# Nanobody substitutions against a self-protective colicin-like immunity protein

The nanobody covered a largely helical surface of a self-protective colicin-like immunity protein from Pasteurellaceae, where aromatic and aliphatic side chains lay among acidic ones.

Target sequence, possibly one domain of the protein: MAKSLMLQYALDFHKGHVPVTQFADLFFDLFYDNKQSSNEEEAAAEATIFLCVDAYSPDVPKDQMEIAELCRMSEMKLRKEVEDALKRANVL

Starting nanobody (VHH): QVQLVESGGGLVQAGGSLRLSCAASGYTFLIPAMGWFRQAPGKEREGVAAMRTVTGDTLYADSVKGRFTISRDKGKNTVYLQMDSLKPEDTATYYCAAYVVVGRGLHELQWGQGTQVTVSS

Predicted starting complex, target first:
Amino acid sequence: MAKSLMLQYALDFHKGHVPVTQFADLFFDLFYDNKQSSNEEEAAAEATIFLCVDAYSPDVPKDQMEIAELCRMSEMKLRKEVEDALKRANVL
Amino acid sequence: QVQLVESGGGLVQAGGSLRLSCAASGYTFLIPAMGWFRQAPGKEREGVAAMRTVTGDTLYADSVKGRFTISRDKGKNTVYLQMDSLKPEDTATYYCAAYVVVGRGLHELQWGQGTQVTVSS
């Protein structure tokens, strides 16, 4: 129950309470602007979800690098990765 | 800041194999993908292989498919490039690269120092 604020937002997203674009924007800011949880499992989930959120709405690099395309993530994939991360952190 | 250190280059005969390593340190939670580029004398630097941090999904240049394999350690901070069936045209300086988050929707490639691979015929 004593879960990070970031993981509580991720749980709300998993439950369908938050639209994907709003979740991605909010989660990115929360992670980028704040320190991670002192709990190791929570911190790992926070970092994983952050990288998935980053991949969901990346800017395309001006040089059109192939790596940028590798990083792109669909909403369907984002939801799966968030669910898996929450399970690993015992939030779900 | 992310730091990248390559190793494993060398001289090998055509048909041989080499394994390159790249260790990442620093703010590694900002690295959505890592990979390898190469540059031969007089040519532009070209992408060789990349791996996504979260999923492990891979991407290869057509010229190395089936011969090169990118992989990583359990901690995900060290990536490897296994290079098999090497050809003289694989001769190049090989660079580890990290695709690093530097802002919302903003990414930059950060580079290692390079390691020389020379394939003799």

All structures and binding outcomes here came from prediction, and none was measured. Residues are numbered sequentially along each chain, without an antibody numbering scheme. A script chose the substitutions, and each design was built on and compared with the template, meaning the best design up to that point.

## 1. Tyr99 to Trp and Leu109 to Tyr

In the binder's CDR3, Tyr99 lay against the target's Pro61, Ile67, Ala68 and Cys71, and Leu109 against its Met65. Predicted affinity rose with the two substitutions, and this design became the template.

Trp99 exchanged Pro61 for the target's Gln64, adding a hydrogen bond, while Tyr109 only grazed Gln64 and Ile67. Larger rings may have covered this patch better, though this design could not apportion the credit.

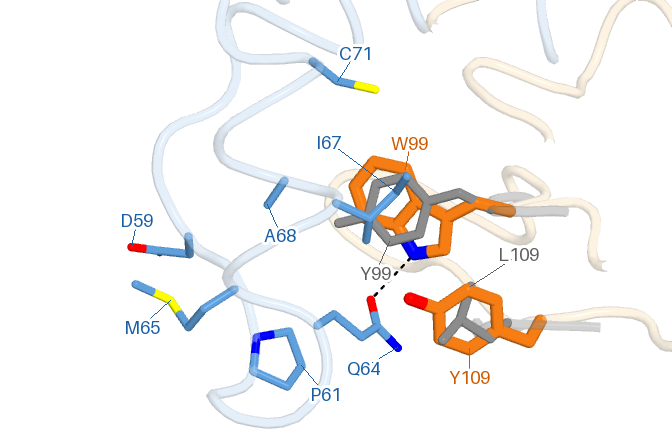
Tyr99 to Trp and Leu109 to Tyr near the target's Gln64, Met65, Ile67 and Cys71, with old side chains gray, new ones orange and target residues blue. The close-ups each come from a single predicted structure, whose polar contacts are dashed; the text follows the consensus of the predictions, so the two can differ.

## 2. Thr55 to Tyr and Trp99 to Leu

Thr55 in CDR2 brushed the target's Lys77 and Glu81, while Trp99 covered its Gln64, Ile67, Ala68 and Cys71. The pair was computed to be unfavorable.

Tyr55 made fuller contact with Lys77 and Glu81, but Leu99 retained only Ile67. Losing the ring was a plausible cause, although the substitutions were not separated here.

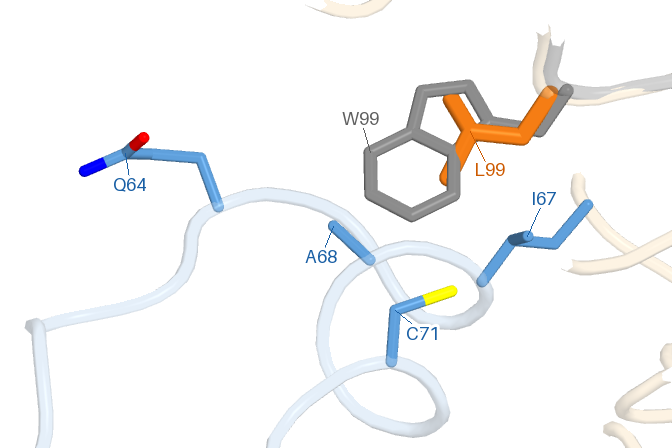
Trp99 to Leu, with the target's Gln64, Ile67, Ala68 and Cys71.

## 3. Ala33 to Thr

Ala33 in CDR1 rested against the target's Ile67. With threonine there, computed binding went down.

Thr33 only skimmed Ile67 and Cys71, and the binder's Trp99 lost its own contact with Ile67. The branched side chain was probably too bulky for a spot that suited a methyl group.

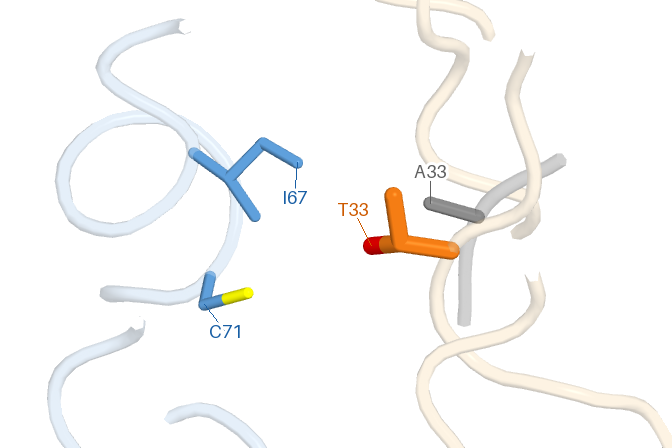
Ala33 to Thr beside the target's Ile67 and Cys71.

## 4. Tyr109 to Asp

Tyr109 in CDR3 had marginal contact with the target's Gln64 and Ile67. The aspartate design was expected to be a weaker binder.

Asp109 just reached the target's Met65. In CDR2, the binder's Leu59 left the target's Glu66, while Asp57 gained a salt bridge to its Lys77. A negative charge may have been a poor match for this partly hydrophobic edge of an acidic protein.

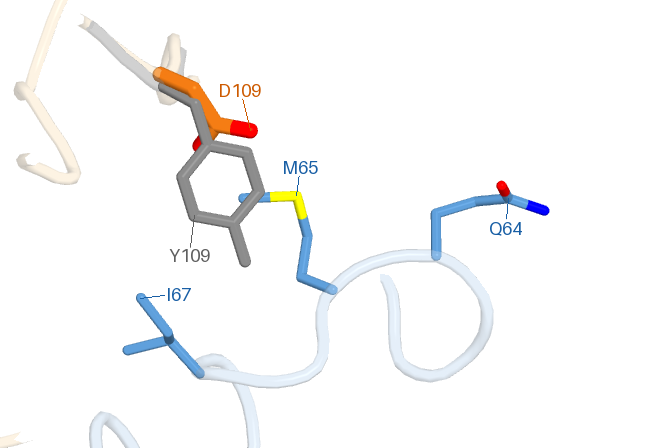
Tyr109 to Asp near the target's Gln64, Met65 and Ile67.

## 5. Arg104 to Asn

Arg104 in CDR3 formed salt bridges with the target's Asp25 and Asp29, hydrogen-bonded to the Asp25 backbone and leaned on Phe28. Predicted affinity fell sharply with asparagine.

The complex could not be modelled reliably, so no new contacts could be assigned. Short, neutral asparagine presumably lacked both the reach and the charge to engage the aspartates.

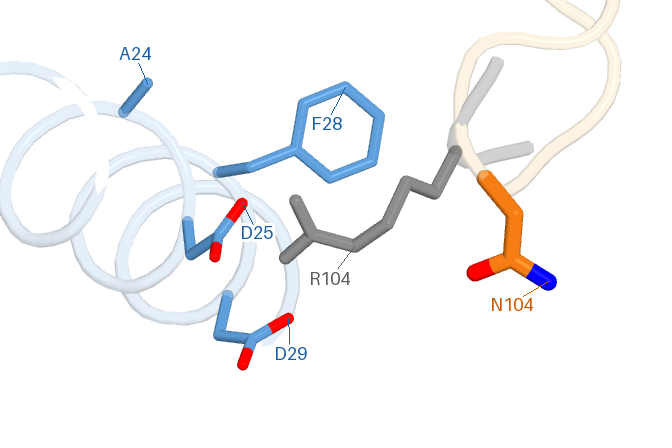
Arg104 to Asn, with the target's Asp25, Phe28 and Asp29.

## 6. Trp99 to Tyr

Trp99 hydrogen-bonded to the target's Gln64 and covered its Ile67, Ala68 and Cys71. Restoring the original tyrosine left computed binding about level, and the template kept tryptophan.

Tyr99 held Ile67 and Cys71 without the hydrogen bond. Either ring therefore seemed adequate, which suggested that Tyr109 had contributed to the gain in design 1.

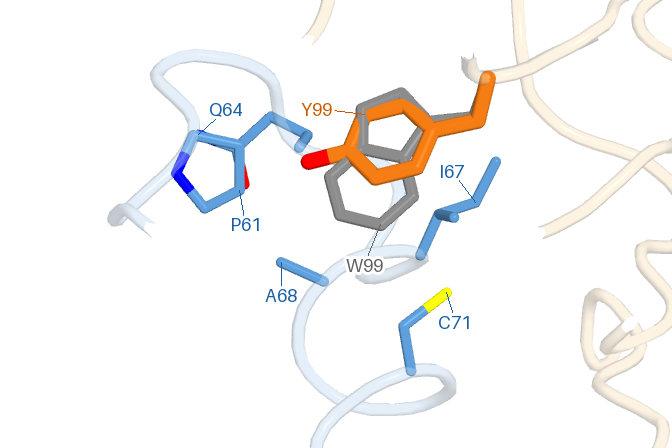
Trp99 to Tyr among the target's Gln64, Ile67, Ala68 and Cys71.

## 7. Arg52 to Lys and Arg104 to Asn

Arg52 in CDR2 lay along the target's Leu70 and Cys71 and hydrogen-bonded to the Cys71 backbone, while Arg104 paired with its Asp25 and Asp29. Together the substitutions were predicted to destabilize the complex severely.

No dependable binding geometry emerged. Asn104 alone had done similar damage, so the effect of Lys52 remained unknown.

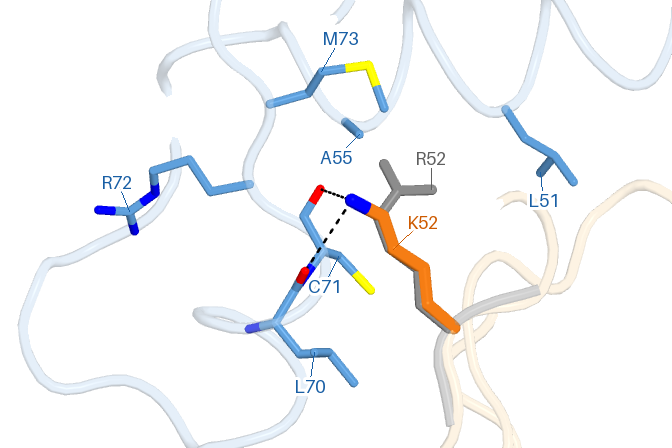
Arg52 to Lys near the target's Leu70, Cys71 and Arg72.

## 8. Val102 to Leu

Val102 in CDR3 hydrogen-bonded through its backbone to the target's Tyr32. Predicted affinity was essentially unchanged with leucine, and valine stayed.

Leu102 made the same bond. A main-chain interaction can survive a change of side chain, which probably explained the tolerance.

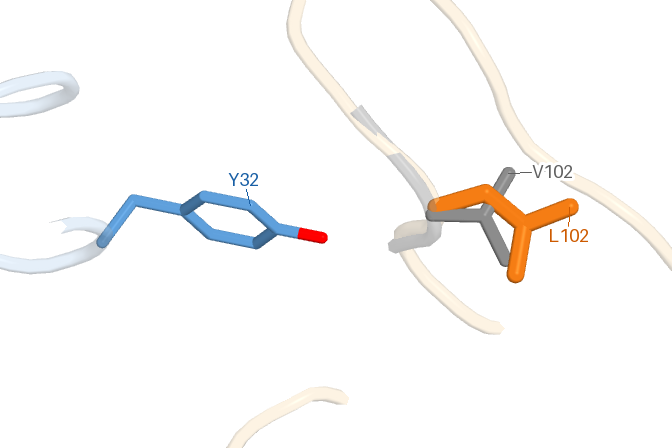
Val102 to Leu next to the target's Tyr32.

## 9. Val101 to Ser

Val101 in CDR3 nestled against the target's Phe28 and Phe50. Serine was computed to be strongly unfavorable.

The binder's placement became too uncertain for contacts to be read. A small hydroxyl-bearing side chain was likely a poor replacement for valine's nonpolar surface against the aromatic rings.

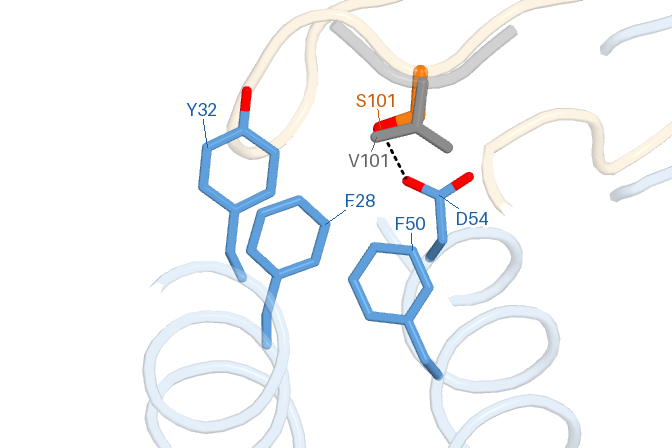
Val101 to Ser, with the target's Phe28, Tyr32, Phe50 and Asp54.

## 10. Ala33 to Ser and Tyr109 to Met

Ala33 in CDR1 touched the target's Ile67, and Tyr109 in CDR3 lay at the fringe of its Gln64 and Ile67. Computed binding went down steeply.

The prediction gave no trustworthy arrangement of the two chains. Added polarity beside Ile67 or loss of the ring could have been responsible, but neither substitution was tested alone.

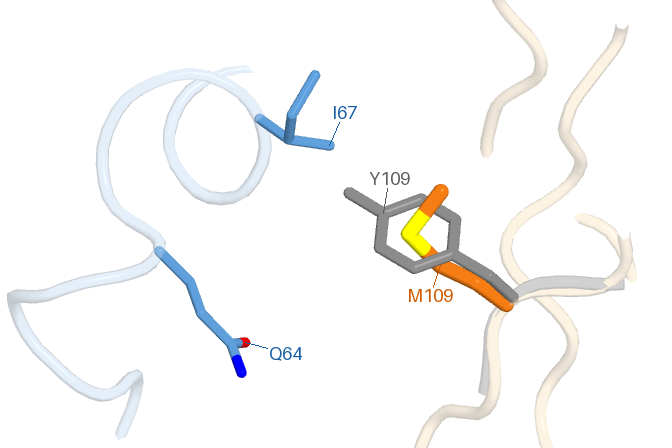
Tyr109 to Met near the target's Gln64 and Ile67.

## 11. Ile31 to Val

Ile31 in CDR1 made only glancing contact with the target's Leu51. The valine design was expected to bind about as well, and it was not carried forward.

Val31 remained just as peripheral, so the missing carbon probably mattered little. Elsewhere, the binder's Arg52 came close to the target's Lys77, another positive charge.

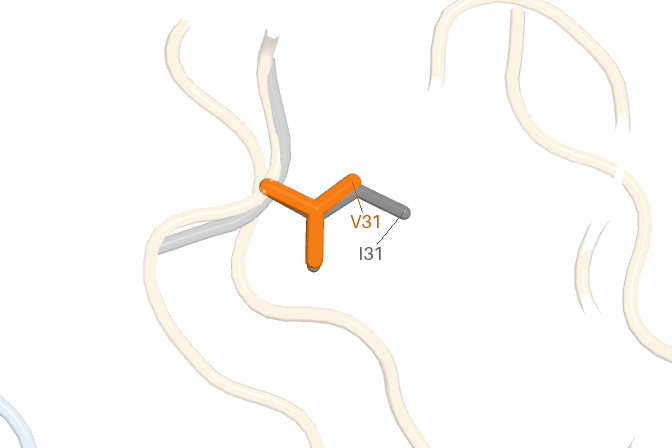
Ile31 to Val, with no target residue near enough to be drawn.

## 12. Leu30 to Asn

Leu30 in CDR1 sat against the target's Tyr32 and Phe50. Asparagine was predicted to stabilize the complex, and this design became the template.

Asn30 itself only brushed the target's Phe50 and Leu51, but its neighbors gained contacts. The binder's Tyr27 hydrogen-bonded to the target's Gln36, and Phe29 reached Gln36 and Ala43. Giving up the leucine may have let the loop settle into a better position.

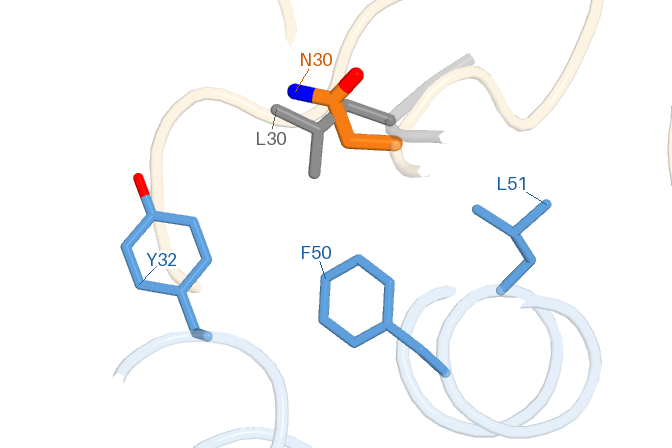
Leu30 to Asn beside the target's Tyr32, Phe50 and Leu51.

## 13. Val101 to Gln

In this template, Val101 contacted the target's Phe28, Phe50 and Asp54. With glutamine, the design was expected to be a much weaker binder.

Gln101 hydrogen-bonded to the target's Tyr32 and Asp54 but lost Phe28. CDR1 also loosened, losing contacts with the target's Gln36, Ala43 and Ile67. Taken with the serine result, this suggested that the site needed a compact nonpolar group, for which new hydrogen bonds could not compensate.

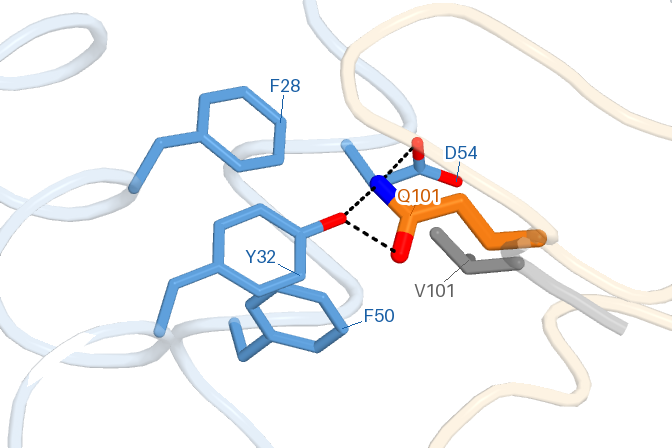
Val101 to Gln among the target's Phe28, Tyr32, Phe50 and Asp54.

## 14. Arg52 to Asn

Arg52 in CDR2 lay against the target's Leu70 and Cys71 and hydrogen-bonded to the backbone of its Cys71 and Arg72. Asparagine raised predicted affinity and was carried into the template.

Asn52 touched Leu70 and bonded to its backbone instead. The binder's Thr53 and Val54 lost contact with the target's Leu51 and Cys52, respectively, so the contacts alone did not explain the gain. Removing a positive charge near the target's Arg72 and Lys77 may have helped.

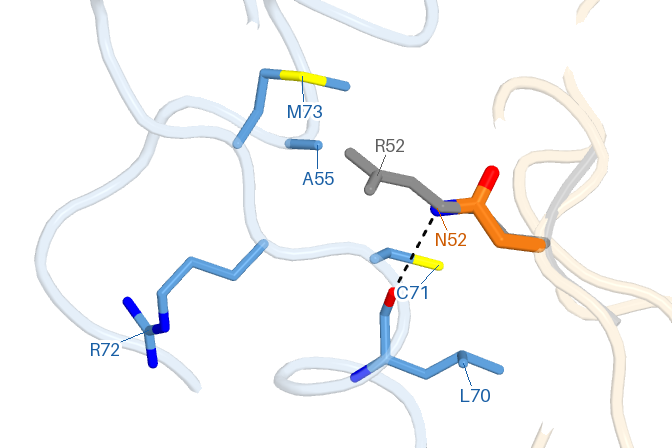
Arg52 to Asn, with the target's Leu70, Cys71 and Arg72.

## 15. Trp99 to Leu

Trp99 still spanned the target's Gln64, Ile67, Ala68 and Cys71. Leucine, now introduced alone, lowered computed binding.

Leu99 kept only a faint contact with Ile67, and the binder's Phe29 lost the target's Phe31. Since tyrosine had been tolerated without bonding to Gln64, the likelier cause was the loss of a broad aromatic surface.

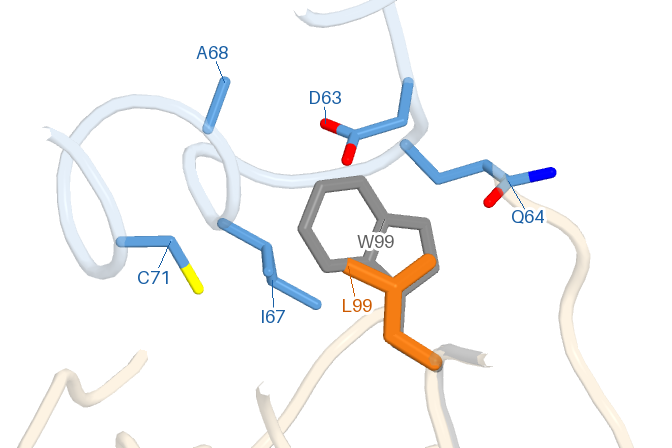
Trp99 to Leu near the target's Gln64, Ile67, Ala68 and Cys71.

## 16. Pro32 to Gly and Asp57 to Ser

Pro32 in CDR1 rested on the target's Leu51, and Asp57 in CDR2 formed a salt bridge with its Lys77. The pair was computed to be roughly neutral and was not kept.

Gly32 only skirted the target's Leu51 and Cys71, and Ser57 its Leu70, while the binder's Val54 regained the target's Cys52. Neither original contact appeared essential, although opposing effects could have cancelled.

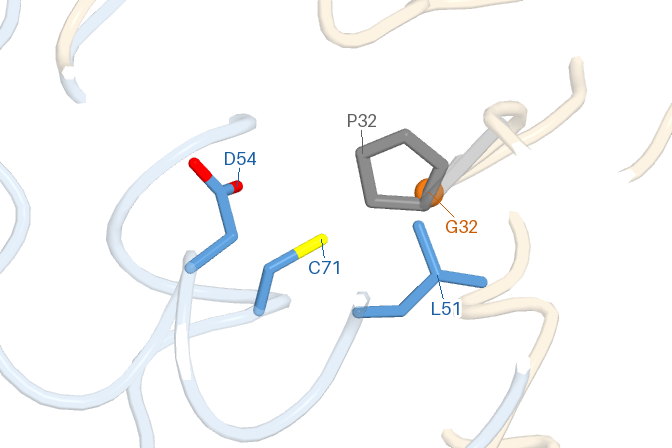
Pro32 to Gly beside the target's Leu51, Asp54 and Cys71.

## The final design

Design 14 was the best overall, combining Leu30 to Asn, Arg52 to Asn, Tyr99 to Trp and Leu109 to Tyr. It was expected to be a far stronger binder than the starting nanobody, and its interface was modelled with confidence.

Final sequence: QVQLVESGGGLVQAGGSLRLSCAASGYTFNIPAMGWFRQAPGKEREGVAAMNTVTGDTLYADSVKGRFTISRDKGKNTVYLQMDSLKPEDTATYYCAAWVVVGRGLHEYQWGQGTQVTVSS

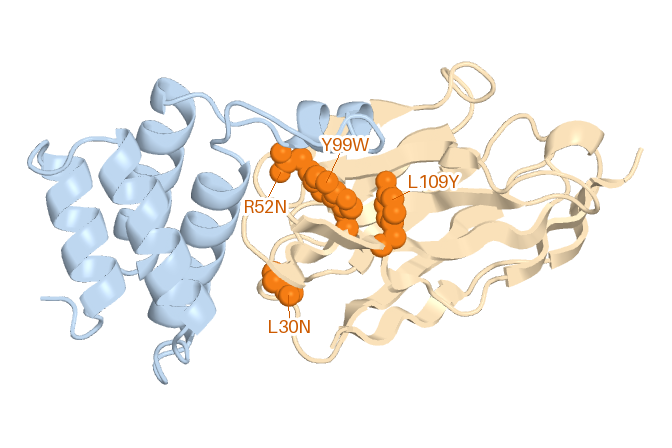
The whole final complex, with the target pale blue, the binder pale orange and side chains that differ from the start as orange spheres.

## What the predictions favored at this surface

CDR3 held the positions that looked most critical. The predictions favored a long, positive side chain at binder position 104, where arginine met the target's Asp25 and Asp29, and a compact hydrophobic one at 101, where valine met its Phe28 and Phe50. They also favored an aromatic ring at 99, either tryptophan or tyrosine, over the target's Ile67 and Cys71. Tyrosine was the preferred residue at 109 despite its slight contact.

In the other loops, the predictions favored a small alanine at binder position 33 against the target's Ile67, and asparagine at both 30 and 52. Asn30 went with closer contact by the binder's Tyr27 and Phe29, while Asn52 offered a neutral partner for the backbone of the target's Leu70. Conservative changes at binder positions 31 and 102 made little difference.

The substitutions to avoid, by these predictions, were above all polar residues at binder position 101 and loss of the arginine at 104, followed by leucine at 99, threonine at 33 and aspartate at 109.